Nanobody variants against ferrous iron transport protein A

Target, ferrous iron transport protein A from Eubacteriales: MELGLDAMAPGQRGRIATLVGSGPMARRLGDLGFVQGTGITCLYRSPAGDPTAYGIRGTVIALRKQDAARVRVRL

Starting nanobody, numbered sequentially along its chain: QVQLQESGGGLVQAGGSLRLSCAASGRTSGTVAMAWFRQTPGKEREFVAAIILRNDKTLYADSVKGRLTISRGNAKNTVSLQMNVLKPDDTAVYYCAALVIRRDDIYAYWGQGTQVTVSS

Predicted structure:
């Protein structure tokens, strides 16, 4: 099952399928490890619905929905 | 700054138990979750467990479900990791992390780690 990272719920684990788009944010996400095959866990979503904290490459990265939507994950 | 101090690590026989503790101090307002990660030499750090402080909801890695339990400690901004039925594969440095909201962003703060060694 493939979905946008923004739709991943706390507690779910998956792997990065693809990073959509180009430009500075897409490059930054790639540098942080949002590349095909990397494991990712959704850890915490703010009660307001945004931002969400993810565990990736042994660290924690918080993303807002608009940035998380650039990332496709396979559960 | 938030400072985290882990304790409770040590050497234990397979099948045994340990209880790790982690206390957050410093600028702890806005702490929303605390978590445990672990790292084996030569591997990337991996998620173990997390607890959301508002409602005590817990999350676990599949590899530790049913054996490791995260809970709130007795003191404010303290969590524990009860580790039961330990296996040699659980040998790692265990790191505590705190997730803190500031100005609608989430930051992670990390402890120095505590060694857990499980002998066969």
């Amino acid at each position: 099952m493939e979905l946008g990272l923004d739709a991943m719920a706390p507690g779910q684990r998956g792997r990065i399928a693809t990073l959509v788009g180009s430009g500075p944010m897409a490059r930054r996400l790639g540098d942080l490890g949002f590349v095909q095959g990397t494991g990712i866990t959704c850890l915490y979503r703010s009660p307001a619905g945004d931002p969400t904290a993810y565990g990736i490459r042994g660290t924690v990265i918080a993303l807002r929905k608009q940035d998380a939507a650039r990332v496709r994950v396979r559960l | 700054q938030v400072q985290l101090q882990e304790s409770g690590g040590g050497l234990v026989q397979a099948g045994g138990s340990l209880r790790l503790s982690c206390a957050a101090s410093g600028r702890t307002s806005g702490t929303v979750a605390m978590a445990w990660f672990r790292q084996t030499p030569g591997k990337e750090r991996e998620f173990v467990a997390a607890i959301i402080l508002r409602n005590d909801k817990t999350l676990y890695a599949d590899s530790v479900k049913g054996r490791l339990t995260i809970s709130r400690g007795n003191a404010k901004n303290t969590v524990s990791l009860q580790m039961n039925v330990l296996k040699p594969d659980d040998t790692a440095v265990y790191y505590c992390a705190a997730l803190v909201i500031r100005r609608d962003d989430i930051y992670a703060y990390w402890g120095q780690g505590t060694q857990v060694t499980v002998s066969s």

All structures and effects on binding described here are computed, not measured.

With the starting nanobody as the reference, what does V32W in CDR1 do?

Prediction: It is expected to reduce affinity greatly. V32 rests against target Y44, whereas the tryptophan variant cannot be placed reliably on the target. The indole is probably too large for the space.

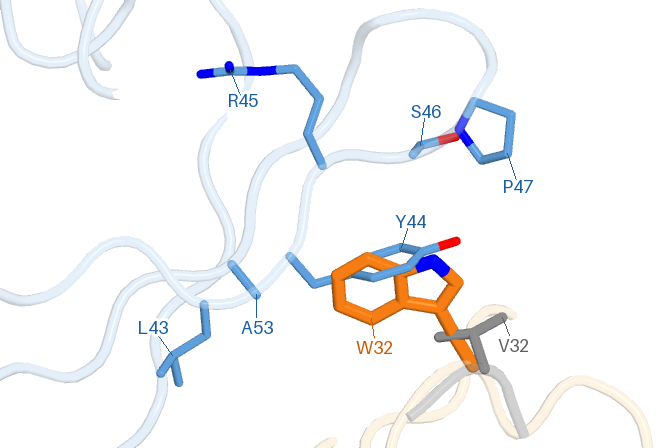
V32W laid onto the reference pose near target L43 and Y44, with the old side chain gray, the new one orange and target residues blue. Each close-up shows one of several predicted models, with close polar atoms joined by dashes; some don't hold up in repeat predictions, and the text doesn't count them.

What happens with R103L in CDR3?

Prediction: Affinity is expected to stay about the same. Neither arginine nor leucine touches the target consistently, which may be why the charge matters little. The reference keeps R103.

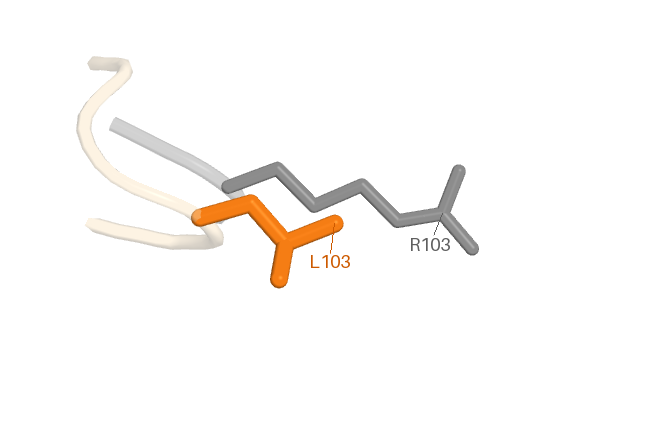
R103L, with no target residue close enough to draw.

How does A108W in CDR3 fare?

Prediction: Reduced affinity is expected. A108 lies against target V60. With tryptophan the nanobody binds in a different pose, where W108 meets target G11 and L43 and hydrogen bonds to T41. The original arrangement may have no room for the ring.

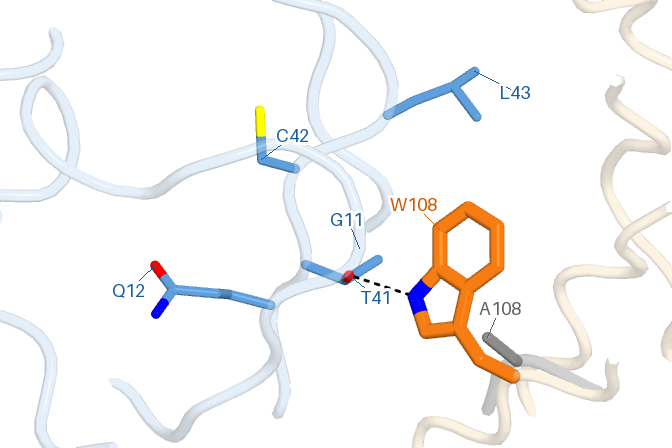
A108W near target G11, T41 and L43, with the old binder laid onto the new pose.

Does D104L in CDR3 make a difference?

Prediction: Little change in affinity is expected. D104 hydrogen bonds to target R64 through its own backbone, and leucine does likewise, so the acidic side chain appears dispensable. The change is not kept.

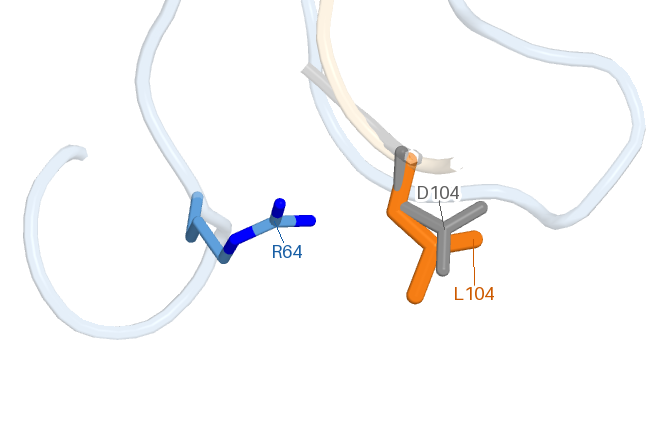
D104L beside target R64.

What about D105N, the next position in CDR3?

Prediction: This change is expected to reduce affinity. D105 only grazes target P51 and R64, and asparagine makes no lasting contact. The pose shifts, separating binder R45 from target G58 and binder A108 from target V60. The negative charge may help orient the loop near target R64.

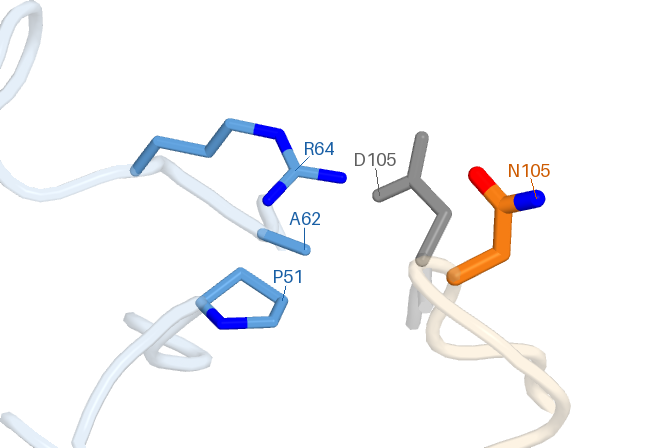
D105N with target P51, A62 and R64.

What follows from I106L in CDR3?

Prediction: The variant is expected to have reduced affinity. Isoleucine contacts target Y44, P51, T52 and A53, and leucine trades T52 for A62. Such similar contacts do not readily explain the loss.

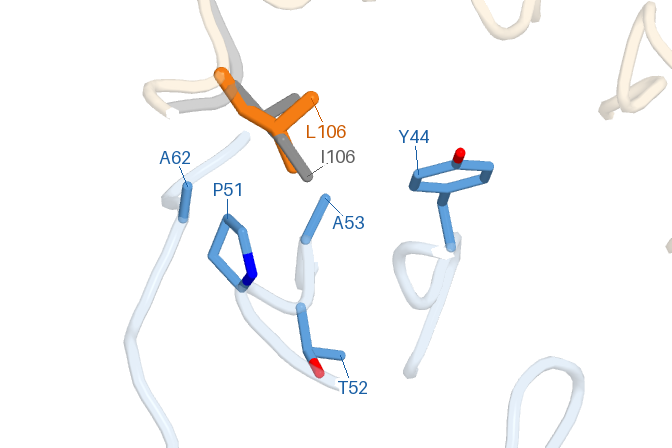
I106L among target Y44, P51, T52, A53 and A62.

How does L99E in CDR3 affect binding?

Prediction: A large reduction in affinity is expected. L99 makes a nonpolar contact with target V60, and with glutamate no dependable pose emerges. Burying a carboxylate against valine is probably costly.

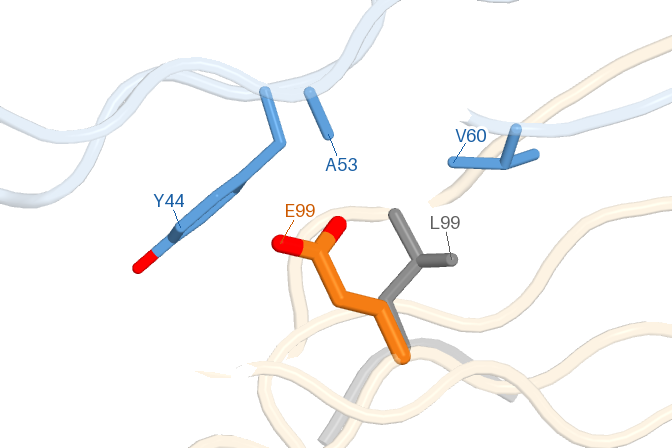
L99E laid onto the reference pose near target Y44, A53 and V60.

What does V32I do in CDR1?

Prediction: It is expected to reduce affinity. Isoleucine touches target Y44 just as valine does, so the contacts offer no clear cause. Even one extra carbon may crowd this spot.

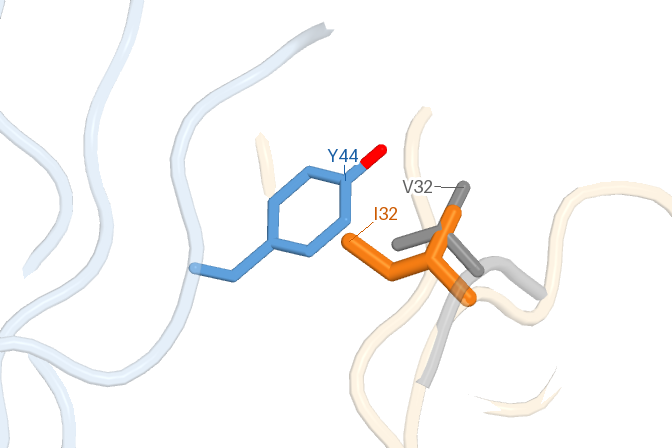
V32I beside target Y44.

What comes of A33M in CDR1?

Prediction: It is expected to enhance affinity. Alanine has no consistent contact, while methionine reaches target L43 and Y44, although binder I106 loses touch with Y44. The long, flexible side chain plausibly fills unused space over this hydrophobic patch. This variant becomes the reference.

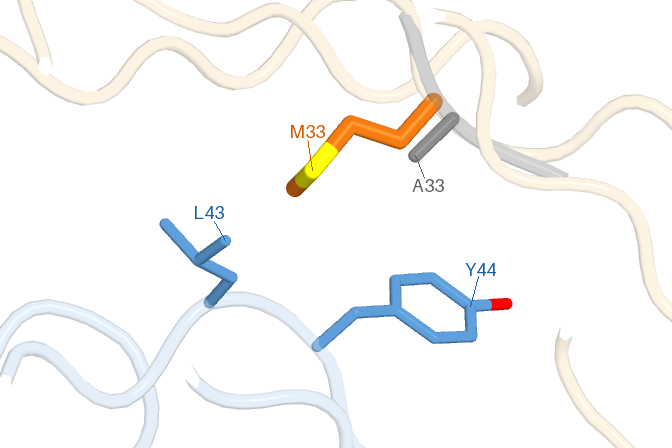
A33M beside target L43 and Y44.

With M33 in place, how does I106E in CDR3 fare?

Prediction: Enhanced affinity is expected. Isoleucine's contacts with target P51, T52 and A53 give way to a salt bridge with target R64. Binder R54 now meets target P47, binder I101 meets target P51, and binder L99 moves from target V60 to Y44. Binder R45 loses its packing and a backbone-to-backbone hydrogen bond with target G58. The charge pair and rearranged contacts apparently outweigh the losses, and A33M+I106E becomes the reference.

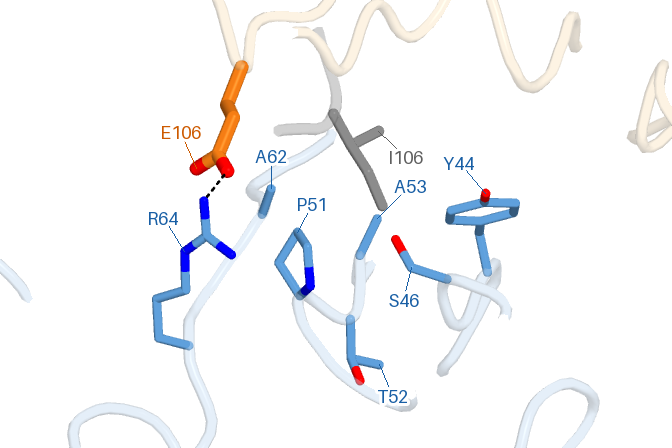
I106E with target P51, T52, A53 and R64.

What is the effect of L59I in CDR2?

Prediction: Expected affinity is essentially unchanged. Isoleucine keeps leucine's contacts with target G11 and L43 and adds P10, while binder F37 and R45 pick up target T59 and G58, respectively. These additions bring no evident benefit, and L59 stays.

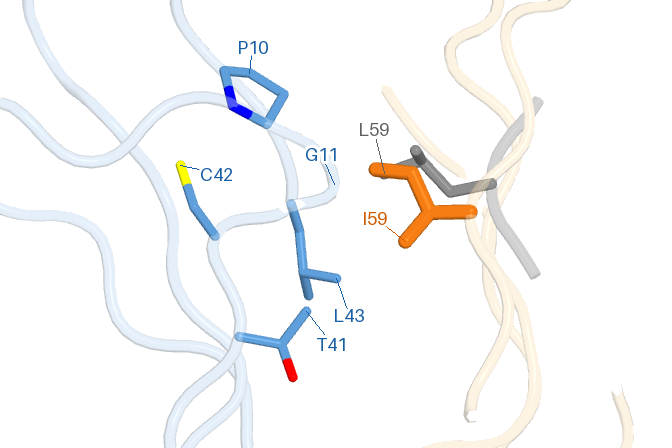
L59I near target P10, G11 and L43.

What happens with L99R in CDR3?

Prediction: This change is expected to reduce affinity sharply. L99 lies against target Y44 in the reference, but the arginine variant finds no convincing pose. Since glutamate behaved similarly, the site seems to need a nonpolar side chain.

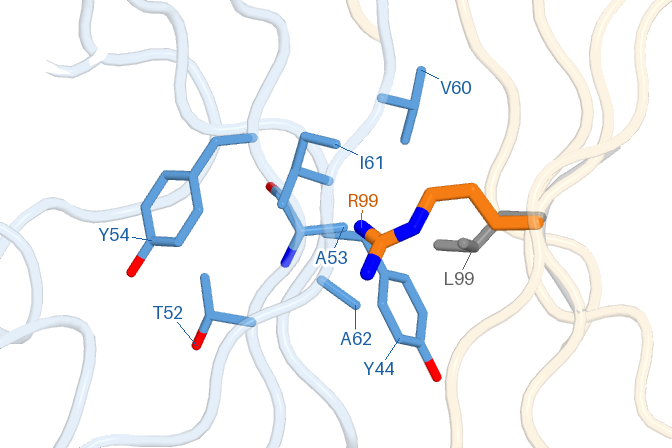
L99R laid onto the reference pose near target Y44, A53 and V60.

How does M33L in CDR1 compare with the reference?

Prediction: Greatly reduced affinity is expected. Both side chains touch target L43, and binder L99 slips from target Y44 back to V60. That hardly accounts for so large a loss, though branched leucine may fit less well than slender methionine.

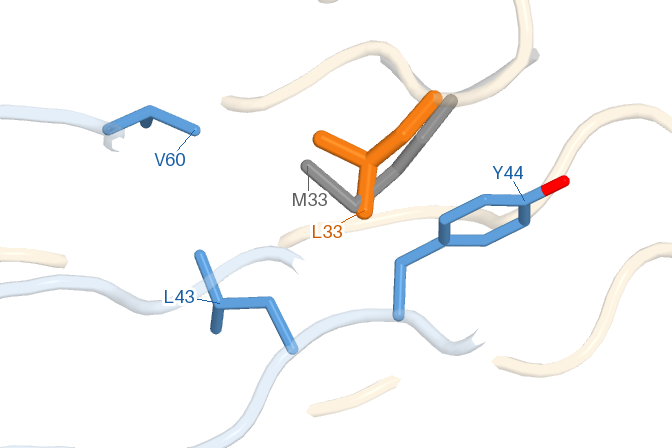
M33L with target L43, Y44 and V60.

What does V32F in CDR1 bring?

Prediction: It is expected to reduce affinity greatly. Valine sits against target Y44, while phenylalanine leaves the complex without a reliable arrangement. Aromatic rings can stack, but there is probably no room for that here.

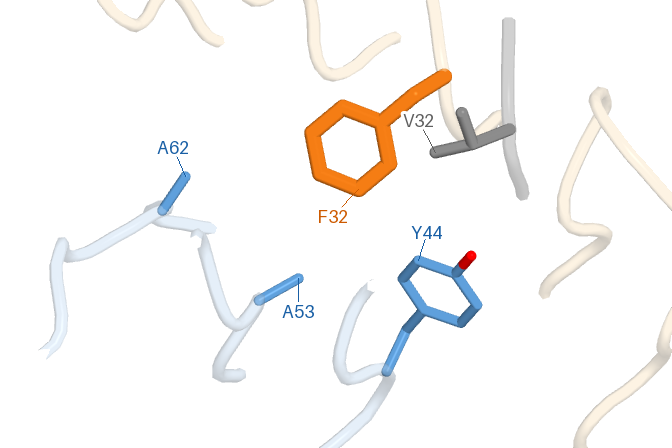
V32F near target Y44, A53 and A62.

Does L59M in CDR2 matter?

Prediction: The change is expected to reduce affinity. Methionine touches target G11 and L43 as leucine does, leaving the loss unexplained by contacts. Given that isoleucine is tolerated, a branched side chain may suit this site.

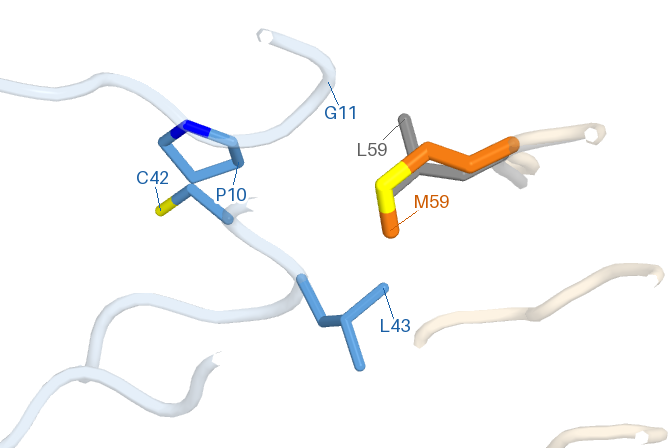
L59M near target G11 and L43.

What about V32L in CDR1?

Prediction: A steep reduction in affinity is expected. In place of valine's contact with target Y44, there is no trustworthy pose. Isoleucine was less harmful, suggesting that branching next to the backbone matters along with size.

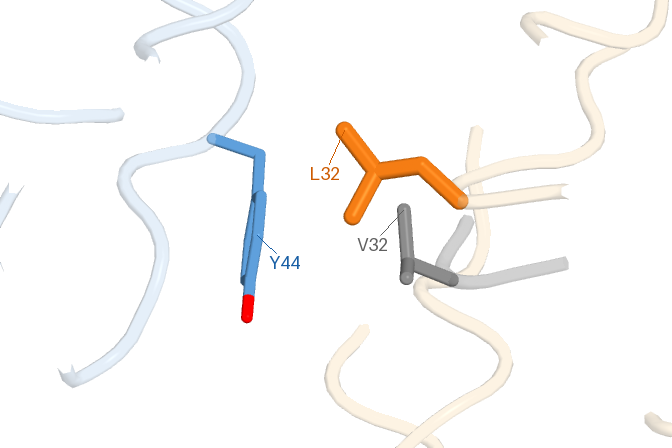
V32L beside target Y44.

How does I101E in CDR3 fare?

Prediction: It is expected to reduce affinity strongly. Packing against target Y44 and P51 is exchanged for a hydrogen bond to target S46, and binder E106 loses its salt bridge with target R64. New contacts from binder R45, L99 and D104 apparently cannot compensate.

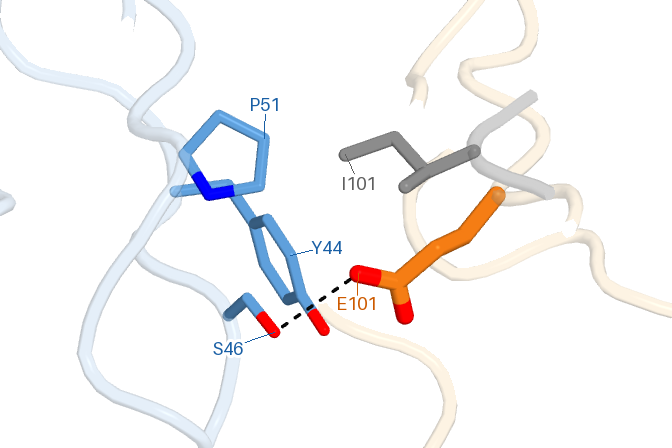
I101E with target Y44, S46 and P51.

What does M33P do in CDR1?

Prediction: Affinity is expected to be greatly reduced. Methionine leans on target L43, whereas the proline variant has no well-defined pose. Proline lacks methionine's reach and may also distort the backbone.

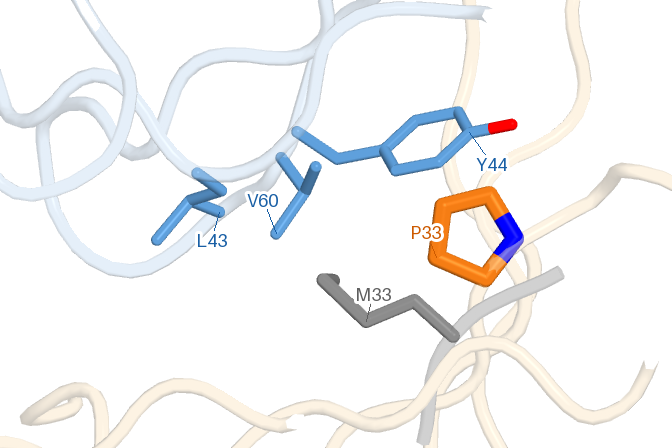
M33P near target L43, Y44 and V60.

Which variant is best overall?

Prediction: A33M+I106E is expected to enhance affinity greatly over the starting nanobody, and its interface is modelled with confidence.

Its sequence: QVQLQESGGGLVQAGGSLRLSCAASGRTSGTVMMAWFRQTPGKEREFVAAIILRNDKTLYADSVKGRLTISRGNAKNTVSLQMNVLKPDDTAVYYCAALVIRRDDEYAYWGQGTQVTVSS

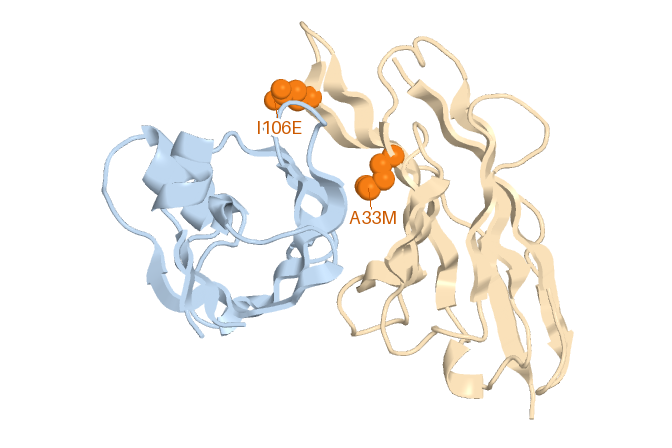
The whole complex, with the target pale blue, the binder pale orange and the A33M and I106E side chains as orange spheres.

What does this target want from a binder?

The predictions favor closely fitted nonpolar side chains around target L43 and Y44. Binder V32, I52, L99 and I101 gather on the tyrosine, while binder M33, F47 and L59 cover the leucine. Among the residues tried, the preferences are small valine at 32, flexible methionine at 33, leucine or isoleucine at 59, and hydrophobic side chains at 99 and 101. Binder F37, A108 and W110 cover another nonpolar spot at target V60.

Around these patches, the predictions favor acidic partners for the target's arginines: binder E106 pairs with target R64, binder E44 with target R57, and binder D62 with target R13, although only the first pairing was probed by a change. Binder positions 103 and 104 each tolerate leucine.

The changes predicted to weaken binding, and so best avoided, are extra bulk at 32 or 108, leucine or proline at 33, methionine at 59, either charge at 99, glutamate at 101, asparagine at 105 and leucine at 106.